# A nanobody against the putative monooxygenase YcnE

Our target is YcnE, a putative monooxygenase from Planctomycetota, and the sequence here may be just one domain of it. The site spans helices and neighbouring strands, with a hydrophobic patch lying beside several lysines.

The target sequence: MSISKLITIKAKLNNEQNLLELLKEMVAESKKEMGCLTYDLYQETQNPREFSLMETWESKEDLKAHKQSEHFKYFVLKAPELIEDKSSVELIHHA

The starting nanobody, 124 residues long: QVQLQESGGGLVQAGGSLKLSCTASGLILFFFTLGWFRQIARKKREFVASIETYDGDTNYLDSVKGRFIISRDDAKNTLYLQMNSLKPEDTAVYYCAAARGFVEFTDDSEPDYWGQGTQVTVSS

The predicted pose of the binder on its target:
Amino acid sequence: MSISKLITIKAKLNNEQNLLELLKEMVAESKKEMGCLTYDLYQETQNPREFSLMETWESKEDLKAHKQSEHFKYFVLKAPELIEDKSSVELIHHA
Amino acid sequence: QVQLQESGGGLVQAGGSLKLSCTASGLILFFFTLGWFRQIARKKREFVASIETYDGDTNYLDSVKGRFIISRDDAKNTLYLQMNSLKPEDTAVYYCAAARGFVEFTDDSEPDYWGQGTQVTVSS
């Protein structure tokens, strides 16, 4: 069944633009993947260090493939130097 | 450097419960696979449970599914294993482990970091 996740990422101070650029690259590449139903990036208007990704994948296998992709591996390599905090929740889509 | 320290082991009667903890110190573990392995006396080490720190995805050894629950507290940088309905065959030294990235742990996996282990003994 489809899997929806909300990933919230807080940039380190003064790294907001660098993290935004990295996340935009993730969005562009992730939307090309088989099984990527939703991959949308948001930034809080009043807290510009706070970003959110809304992701929906058609299957667990598609999400696994996403986490093994070259763009995800690049993100894993670069993001730690830009990120202060991260959280995630799995969501049920109701409407 | 990531350093892992287990606690919570001990002696418990069959049917009982224990909760193991593993505290990580050093770097924040945003993109790791964390897990528990166990070493039963005179047997190969076996994989027990794992959790991916990015999105919370979990995997379990079939024989512990429904009895063991892996979880973590991101704020405390602590990994847990809630072990319920314990059986004598669960007696082992339990090890916390961490690997960079998102790997599917098996009995033969070589995680990047290991704890020192905590003994769980289940009496009949």

Numbering runs sequentially along each chain and follows no antibody scheme. Every structure and outcome we will see is computed, and none has been confirmed by experiment.

At the outset, the nanobody's CDR1 lays Phe30 against the target's Ile83, Asp85 and Lys86, and Phe31 against Phe75, Val76, Ala79 and Pro80. CDR2 sets Tyr54 on target Ile7, Phe72 and Lys86, while its Glu52, Asp55 and Asp57 pair with target Lys67. CDR3 contributes Phe102 and Glu104.

A script chooses the mutations, which always refer to the nanobody. Each variant is built on, and compared with, the best design so far, which we call the template.

## The lysines and the loops facing them

We begin in CDR3 with E104P, which is predicted to diminish binding. Glu104 forms a salt bridge with target Lys64, which proline cannot do. That loss may matter in this setting, but the variant has no reliable pose in which to check.

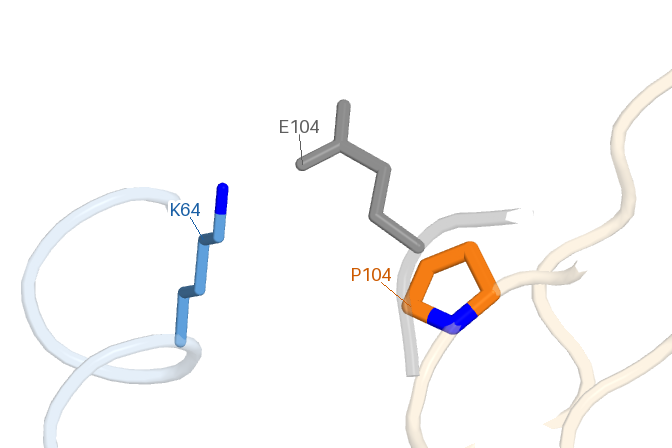
E104P beside target Lys64, with the old side chain in gray, the new one in orange and target residues in blue. Here and below, any dashes link polar atoms that lie close in one sampled model; some don't hold up in repeat predictions, and the text doesn't count them.

F30Y/D55W/D57E/F102V is expected to be a weaker binder. It alters the packing of Phe30 and Phe102, and replaces Asp55, a partner of target Lys5 and Lys67, with a bulky neutral ring. Its placement is uncertain, and we cannot single out a cause.

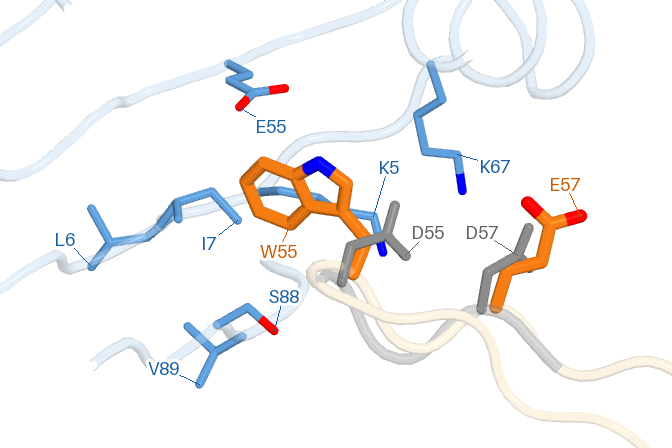
D55W and D57E overlaid on the template's pose, near target Lys5, Ile7, Lys67 and Ser88.

Next comes L29D/D57E/D107E, predicted to boost binding. Where Asp57 paired with target Lys67, the longer Glu57 bridges to Lys5 and Lys60 and rests on Leu63, though it also approaches the like-charged Glu90. Asp29 grazes target Pro80, and position 107 still makes no lasting contact.

Elsewhere, nanobody Arg100 gains a hydrogen bond to the target's Val76 backbone, while Thr53 loses its backbone bond to target Lys86 and Asp55 its bridge to Lys5. Glutamate's reach plausibly helps, but the mutations arrive together. This becomes our template.

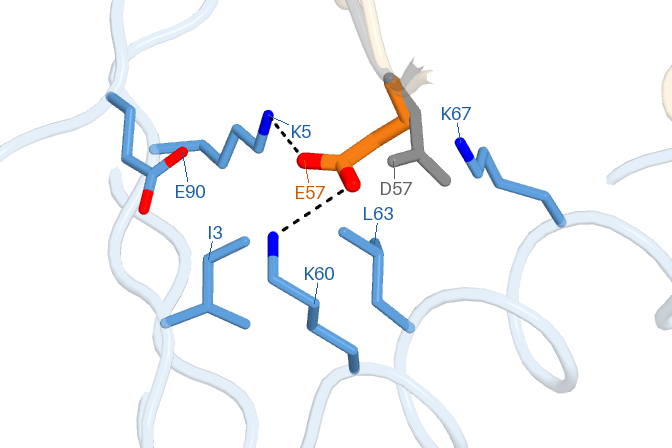
D57E among target Lys5, Lys60, Leu63, Lys67 and Glu90.

With D29Y/F30Y/F31W/N59L, we expect a much weaker binder, and no dependable pose emerges. Asn59 had no stable contact, but Phe30 and Phe31 cover the target's surface from Phe75 to Lys86. Larger, more polar rings may fit there poorly.

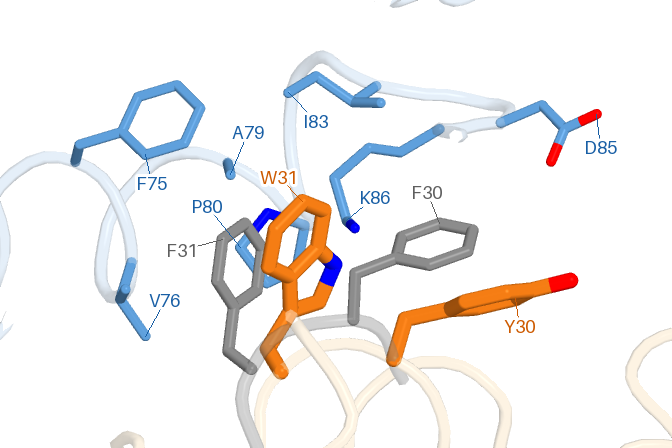
F31W and F30Y beside target Phe75, Val76, Pro80, Ile83 and Lys86.

T53V, in CDR2, is predicted to boost binding. A methyl replaces a hydroxyl, yet either residue only brushes target Lys86, and nanobody Arg100 loses its bond to Val76. The contacts do not explain the gain. Val53 joins the template.

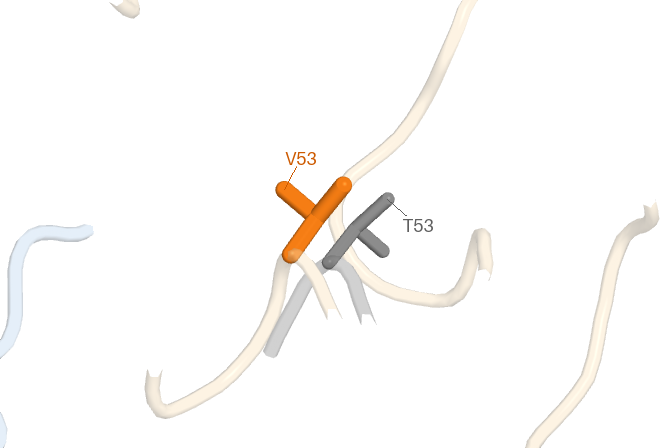
T53V, with no target residue near enough to be drawn.

Now take F32Y/G56D/F102L/E104P, expected to be a stronger binder. Asp56 hydrogen-bonds to target Ser88, which glycine merely skimmed. Leu102 keeps phenylalanine's packing on target Lys67 and Phe72 and adds a backbone hydrogen bond to Gln68. Pro104 rests against Lys64 in place of the salt bridge, and position 32 remains without a lasting contact.

Nanobody Asp29 also settles onto target Pro80. On the other side of the ledger, Tyr54 gives up packing on Lys86 and a backbone bond to Ser88, and the framework's Arg72 nears the like-charged Lys86. Notice that E104P, unfavorable alone, now belongs to an improvement, so context seems to matter. All four mutations enter the template.

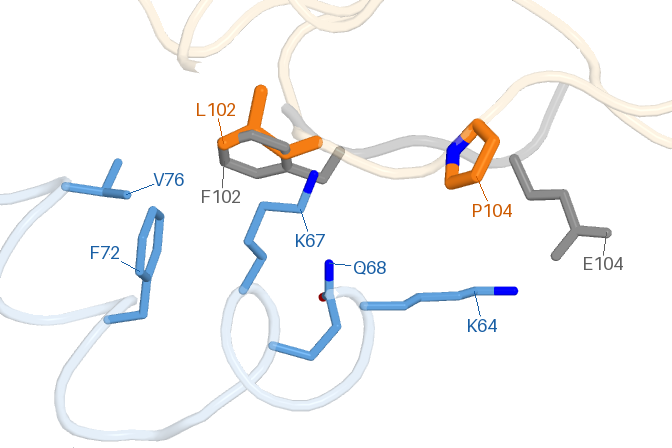
F102L and E104P beside target Lys64, Lys67, Gln68 and Phe72.

## The hydrophobic patch and its rim

D29M/Y54R/T58V/L102V is predicted to diminish binding sharply, leaving no trustworthy pose. Thr58 hardly reached target Lys60, but Tyr54 lay on Ile7, Phe72 and Phe75. Arginine would bring positive charge to a hydrophobic spot flanked by lysines, a plausible problem alongside the changes at 29 and 102.

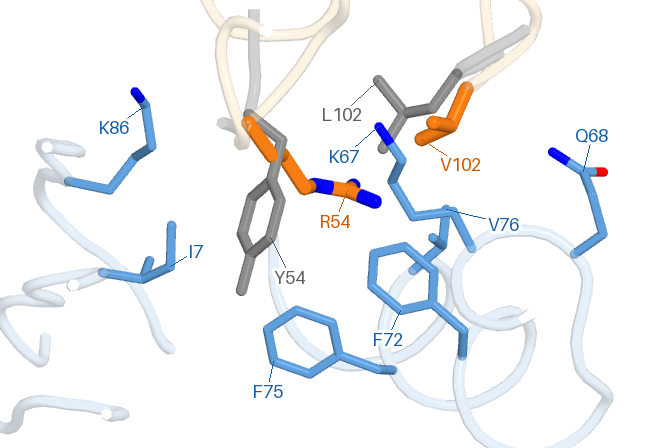
Y54R and L102V overlaid on the template's pose, near target Ile7, Lys67, Phe72 and Phe75.

D29L alone is expected to give a far weaker binder, even though it restores the starting residue. Asp29 packs on target Pro80, and the leucine variant cannot be placed with confidence. That contact hardly explains a preference for aspartate, which might instead be shaping CDR1.

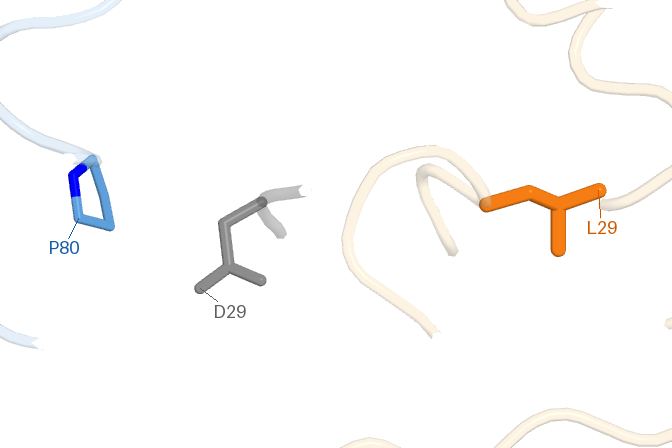
D29L overlaid on the template's pose, next to target Pro80.

For D29L/E52D/E57D/E107D, the prediction is greatly diminished binding. Leu29 loses touch with target Pro80. Asp52 keeps the bridge to Lys67, while Asp57 pairs with Lys60 and Lys67 but leaves Lys5 and Leu63. The hydrogen bonds from nanobody Asp56 and Leu102 also disappear. Since D29L is costly by itself, we cannot judge the shortened acids separately.

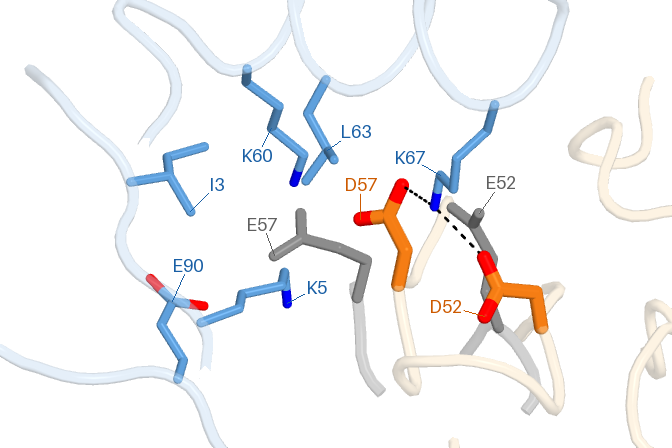
E57D and E52D near target Lys5, Lys60, Leu63 and Lys67.

## CDR2 at Lys5 and Lys67

E52P is expected to make a much weaker binder, with no convincing pose. It removes a salt bridge to target Lys67 and constrains the backbone where CDR2 begins. Either effect could be responsible.

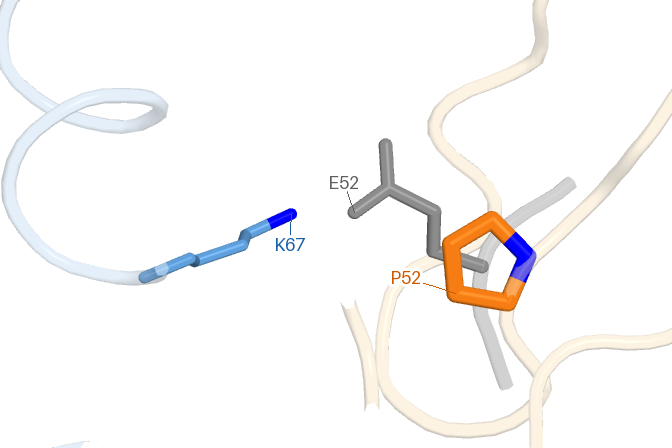
E52P beside target Lys67.

We turn to D55Y/D56T/E57W, predicted to diminish binding severely. These acids engaged target Lys67, Ser88, Lys5 and Lys60. The complex is now too uncertain to inspect, but neutral and mostly bulky replacements seem a poor match for such a positive surface.

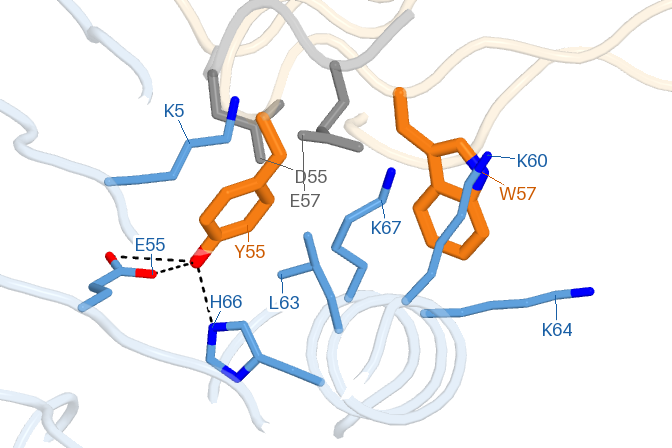
D55Y and E57W near target Lys5, Lys60, Leu63 and Lys67.

On its own, D55Q yields what is expected to be a weaker binder. Glutamine keeps the backbone hydrogen bond to target Lys5 and adds packing on Ile7. It hydrogen-bonds to the target's Glu55 and Lys67, but the salt bridge is gone, as are the bonds from nanobody Asp56 and Leu102. Its new contacts apparently do not repay those losses.

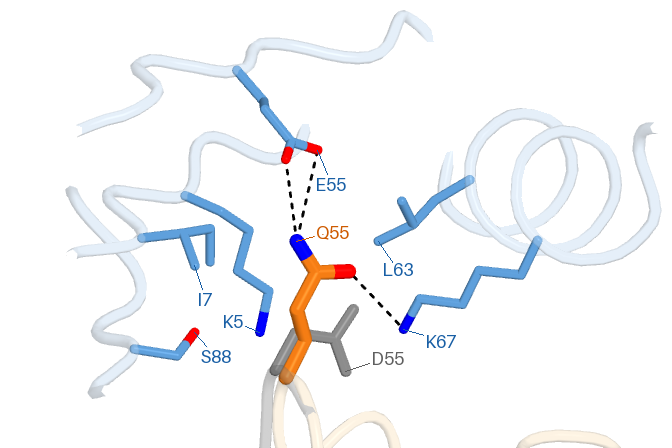
D55Q among target Lys5, Ile7, Glu55, Lys67 and Ser88.

## Across the helices and strands

F30G/F31M/P104Y is predicted to diminish binding substantially. Phe30 covered target Ile83 through Lys86, whereas glycine only skims Lys86. Met31 holds on to Phe75, Val76 and Ala79 but misses Pro80, and Tyr104 packs on Lys64 as proline did. The reduced CDR1 packing is the likeliest explanation.

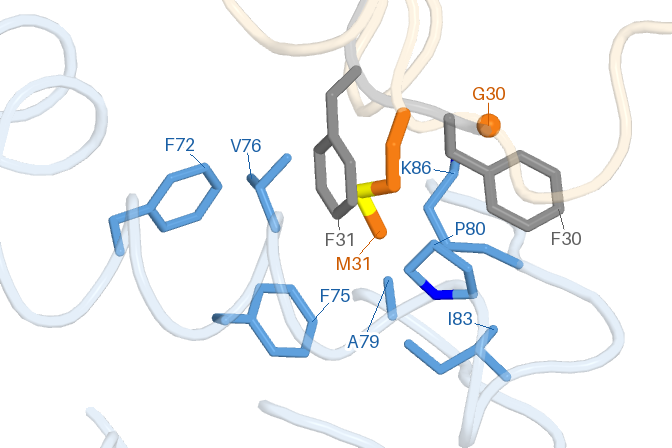
F31M and F30G beside target Phe75, Val76, Pro80, Ile83 and Lys86.

D29L/V53T/D56G/E57D returns four positions to their starting residues and is expected to be a far weaker binder. The packing on target Pro80 goes, along with the hydrogen bond to Ser88 and the backbone bond that Val53 makes to Lys86 in this template. Asp57 pairs only with Lys67, and nanobody Tyr54 slips off Phe75. Again, D29L could account for much of the drop.

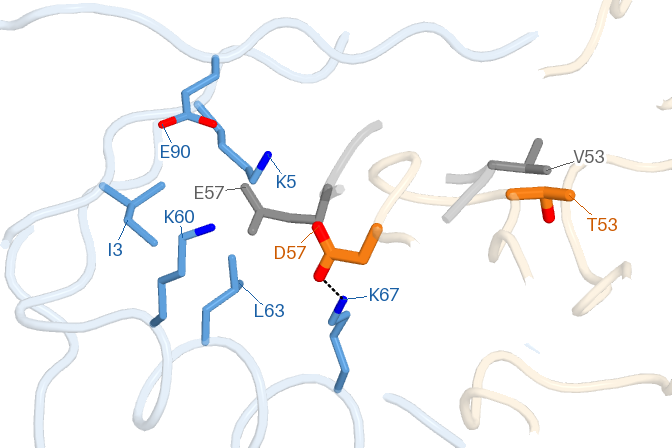
E57D and V53T, shown with target Lys5, Lys60, Leu63 and Lys67.

Consider D55E, for which a steep fall in binding is predicted, with no reliable pose. The charge that pairs with target Lys67 is preserved, and the side chain grows by just one methylene. Taken with D55Q, this suggests that position 55 needs aspartate's short reach.

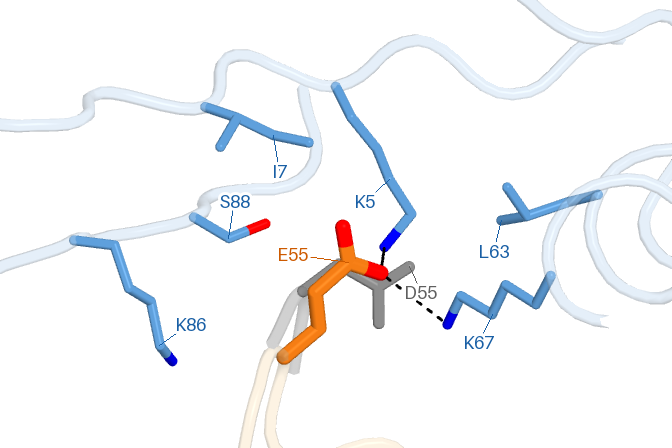
D55E near target Lys5, Ile7, Lys67 and Lys86.

F30H/Y54D/D55G/L102A is expected to be a much weaker binder, and its pose shifts. His30 loses target Ile83 and Glu84, Gly55 makes no lasting contact, and Ala102 retains only Phe72. Asp54 bridges to target Lys67 and Lys86, and Asp56 to Lys5 and Lys67, but the tyrosine's packing on Ile7, Phe72 and Phe75 is gone. New salt bridges seem unable to replace that hydrophobic fit.

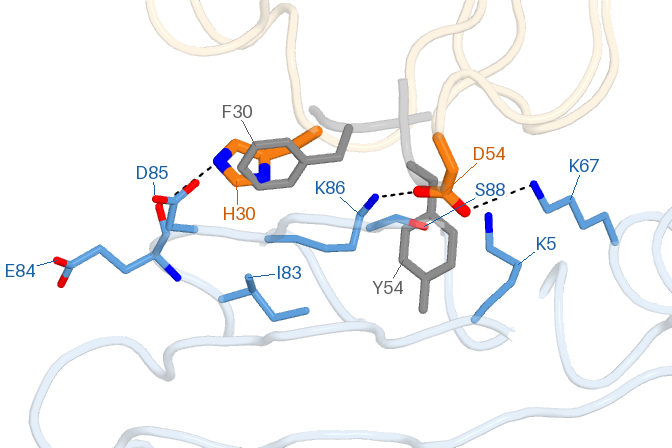
Y54D and F30H near target Lys67, Ile83, Asp85, Lys86 and Ser88.

With F31Y/E52D/L102G/V103L, binding is predicted to diminish greatly, and the nanobody finds no clear placement. Val103 only grazed target Gln68. The other mutations add a hydroxyl at the hydrophobic helix, shorten a partner of Lys67 and remove a side chain from Phe72. Any of these might contribute.

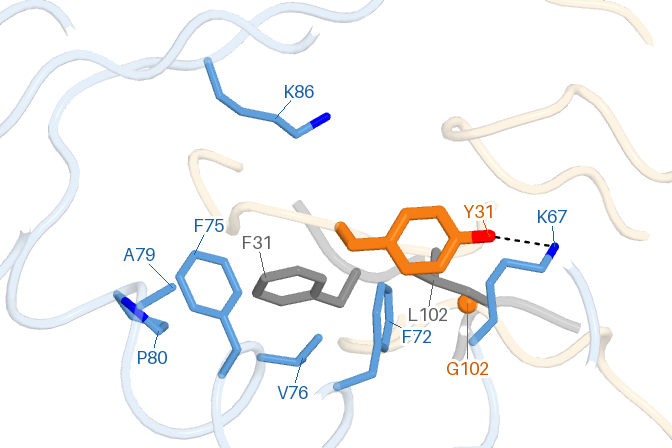
F31Y and L102G beside target Lys67, Phe72, Phe75, Val76 and Pro80.

V53T/E57D/L102F/V103T is expected to be a weaker binder. Asp57 bridges to target Lys60, Lys64 and Lys67, and nanobody Asp55 regains its bridge to Lys5. However, the packing on target Leu63 and Pro80 is lost, as are the hydrogen bonds from position 53 to Lys86, 56 to Ser88 and 102 to Gln68. Thr103 has no stable contact. Once more, extra charge pairs do not appear to compensate.

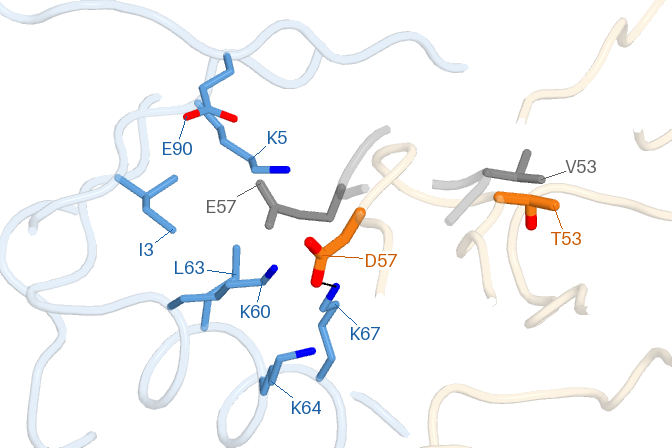
E57D and V53T, shown with target Lys5, Lys60, Leu63, Lys64 and Lys67.

F30Y/F31S/L102F is predicted to diminish binding heavily. Ser31 just brushes target Val76, leaving the helix surface that phenylalanine covered. The pose shifts, with Tyr30 moving onto target Ala79 and Pro80, and Phe102 trading Lys67 and Gln68 for Val76. These rings may be filling the vacancy at the expense of their usual contacts.

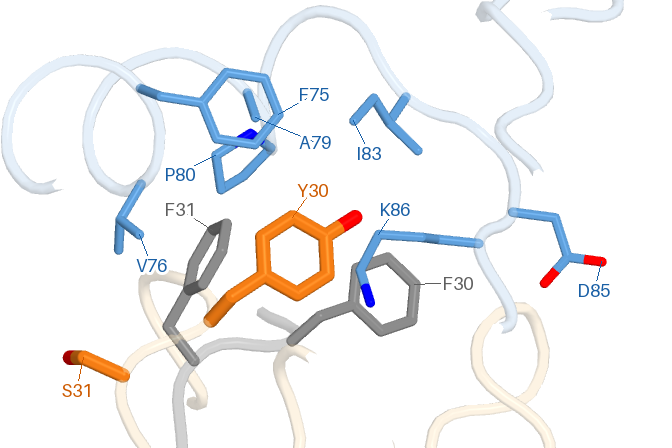
F30Y and F31S beside target Phe75, Val76, Ala79, Pro80 and Ile83.

## The interface as a whole

The best design is the template carrying L29D/F32Y/T53V/G56D/D57E/F102L/E104P/D107E. It is expected to be a far stronger binder than the starting nanobody, although its modelled interface is only moderately certain.

Its sequence: QVQLQESGGGLVQAGGSLKLSCTASGLIDFFYTLGWFRQIARKKREFVASIEVYDDETNYLDSVKGRFIISRDDAKNTLYLQMNSLKPEDTAVYYCAAARGLVPFTEDSEPDYWGQGTQVTVSS

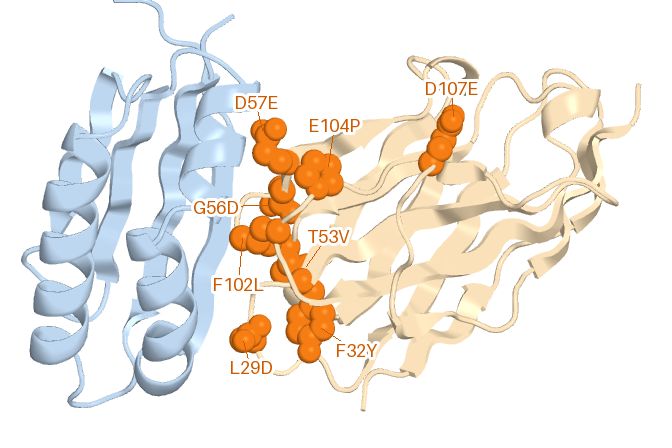
The final complex, with the target in pale blue, the nanobody in pale orange and side chains that differ from the start as orange spheres.

So what does this target want? The predictions favor hydrophobic cover from nanobody Phe31 on the helix around target Val76, Phe30 beside Ile83, Tyr54 on Ile7, Phe72 and Phe75, and Leu102 on Lys67 and Phe72. These positions were only changed in combination, so their individual shares remain uncertain.

Beside that patch, the predictions favor an acidic CDR2 with side chains of particular lengths: Glu52 and Asp55 at target Lys67, Asp56 at Ser88, and Glu57 reaching Lys5 and Lys60. Single mutations most directly support the nanobody's Asp29, Glu52, Val53 and Asp55, while Pro104 is supported only in company.

The changes to avoid, by these predictions, are leucine at 29, proline at 52, a longer side chain at 55, and shrinking the CDR1 phenylalanines or making them more polar. They also argue against giving up close packing and hydrogen bonds simply to collect more salt bridges.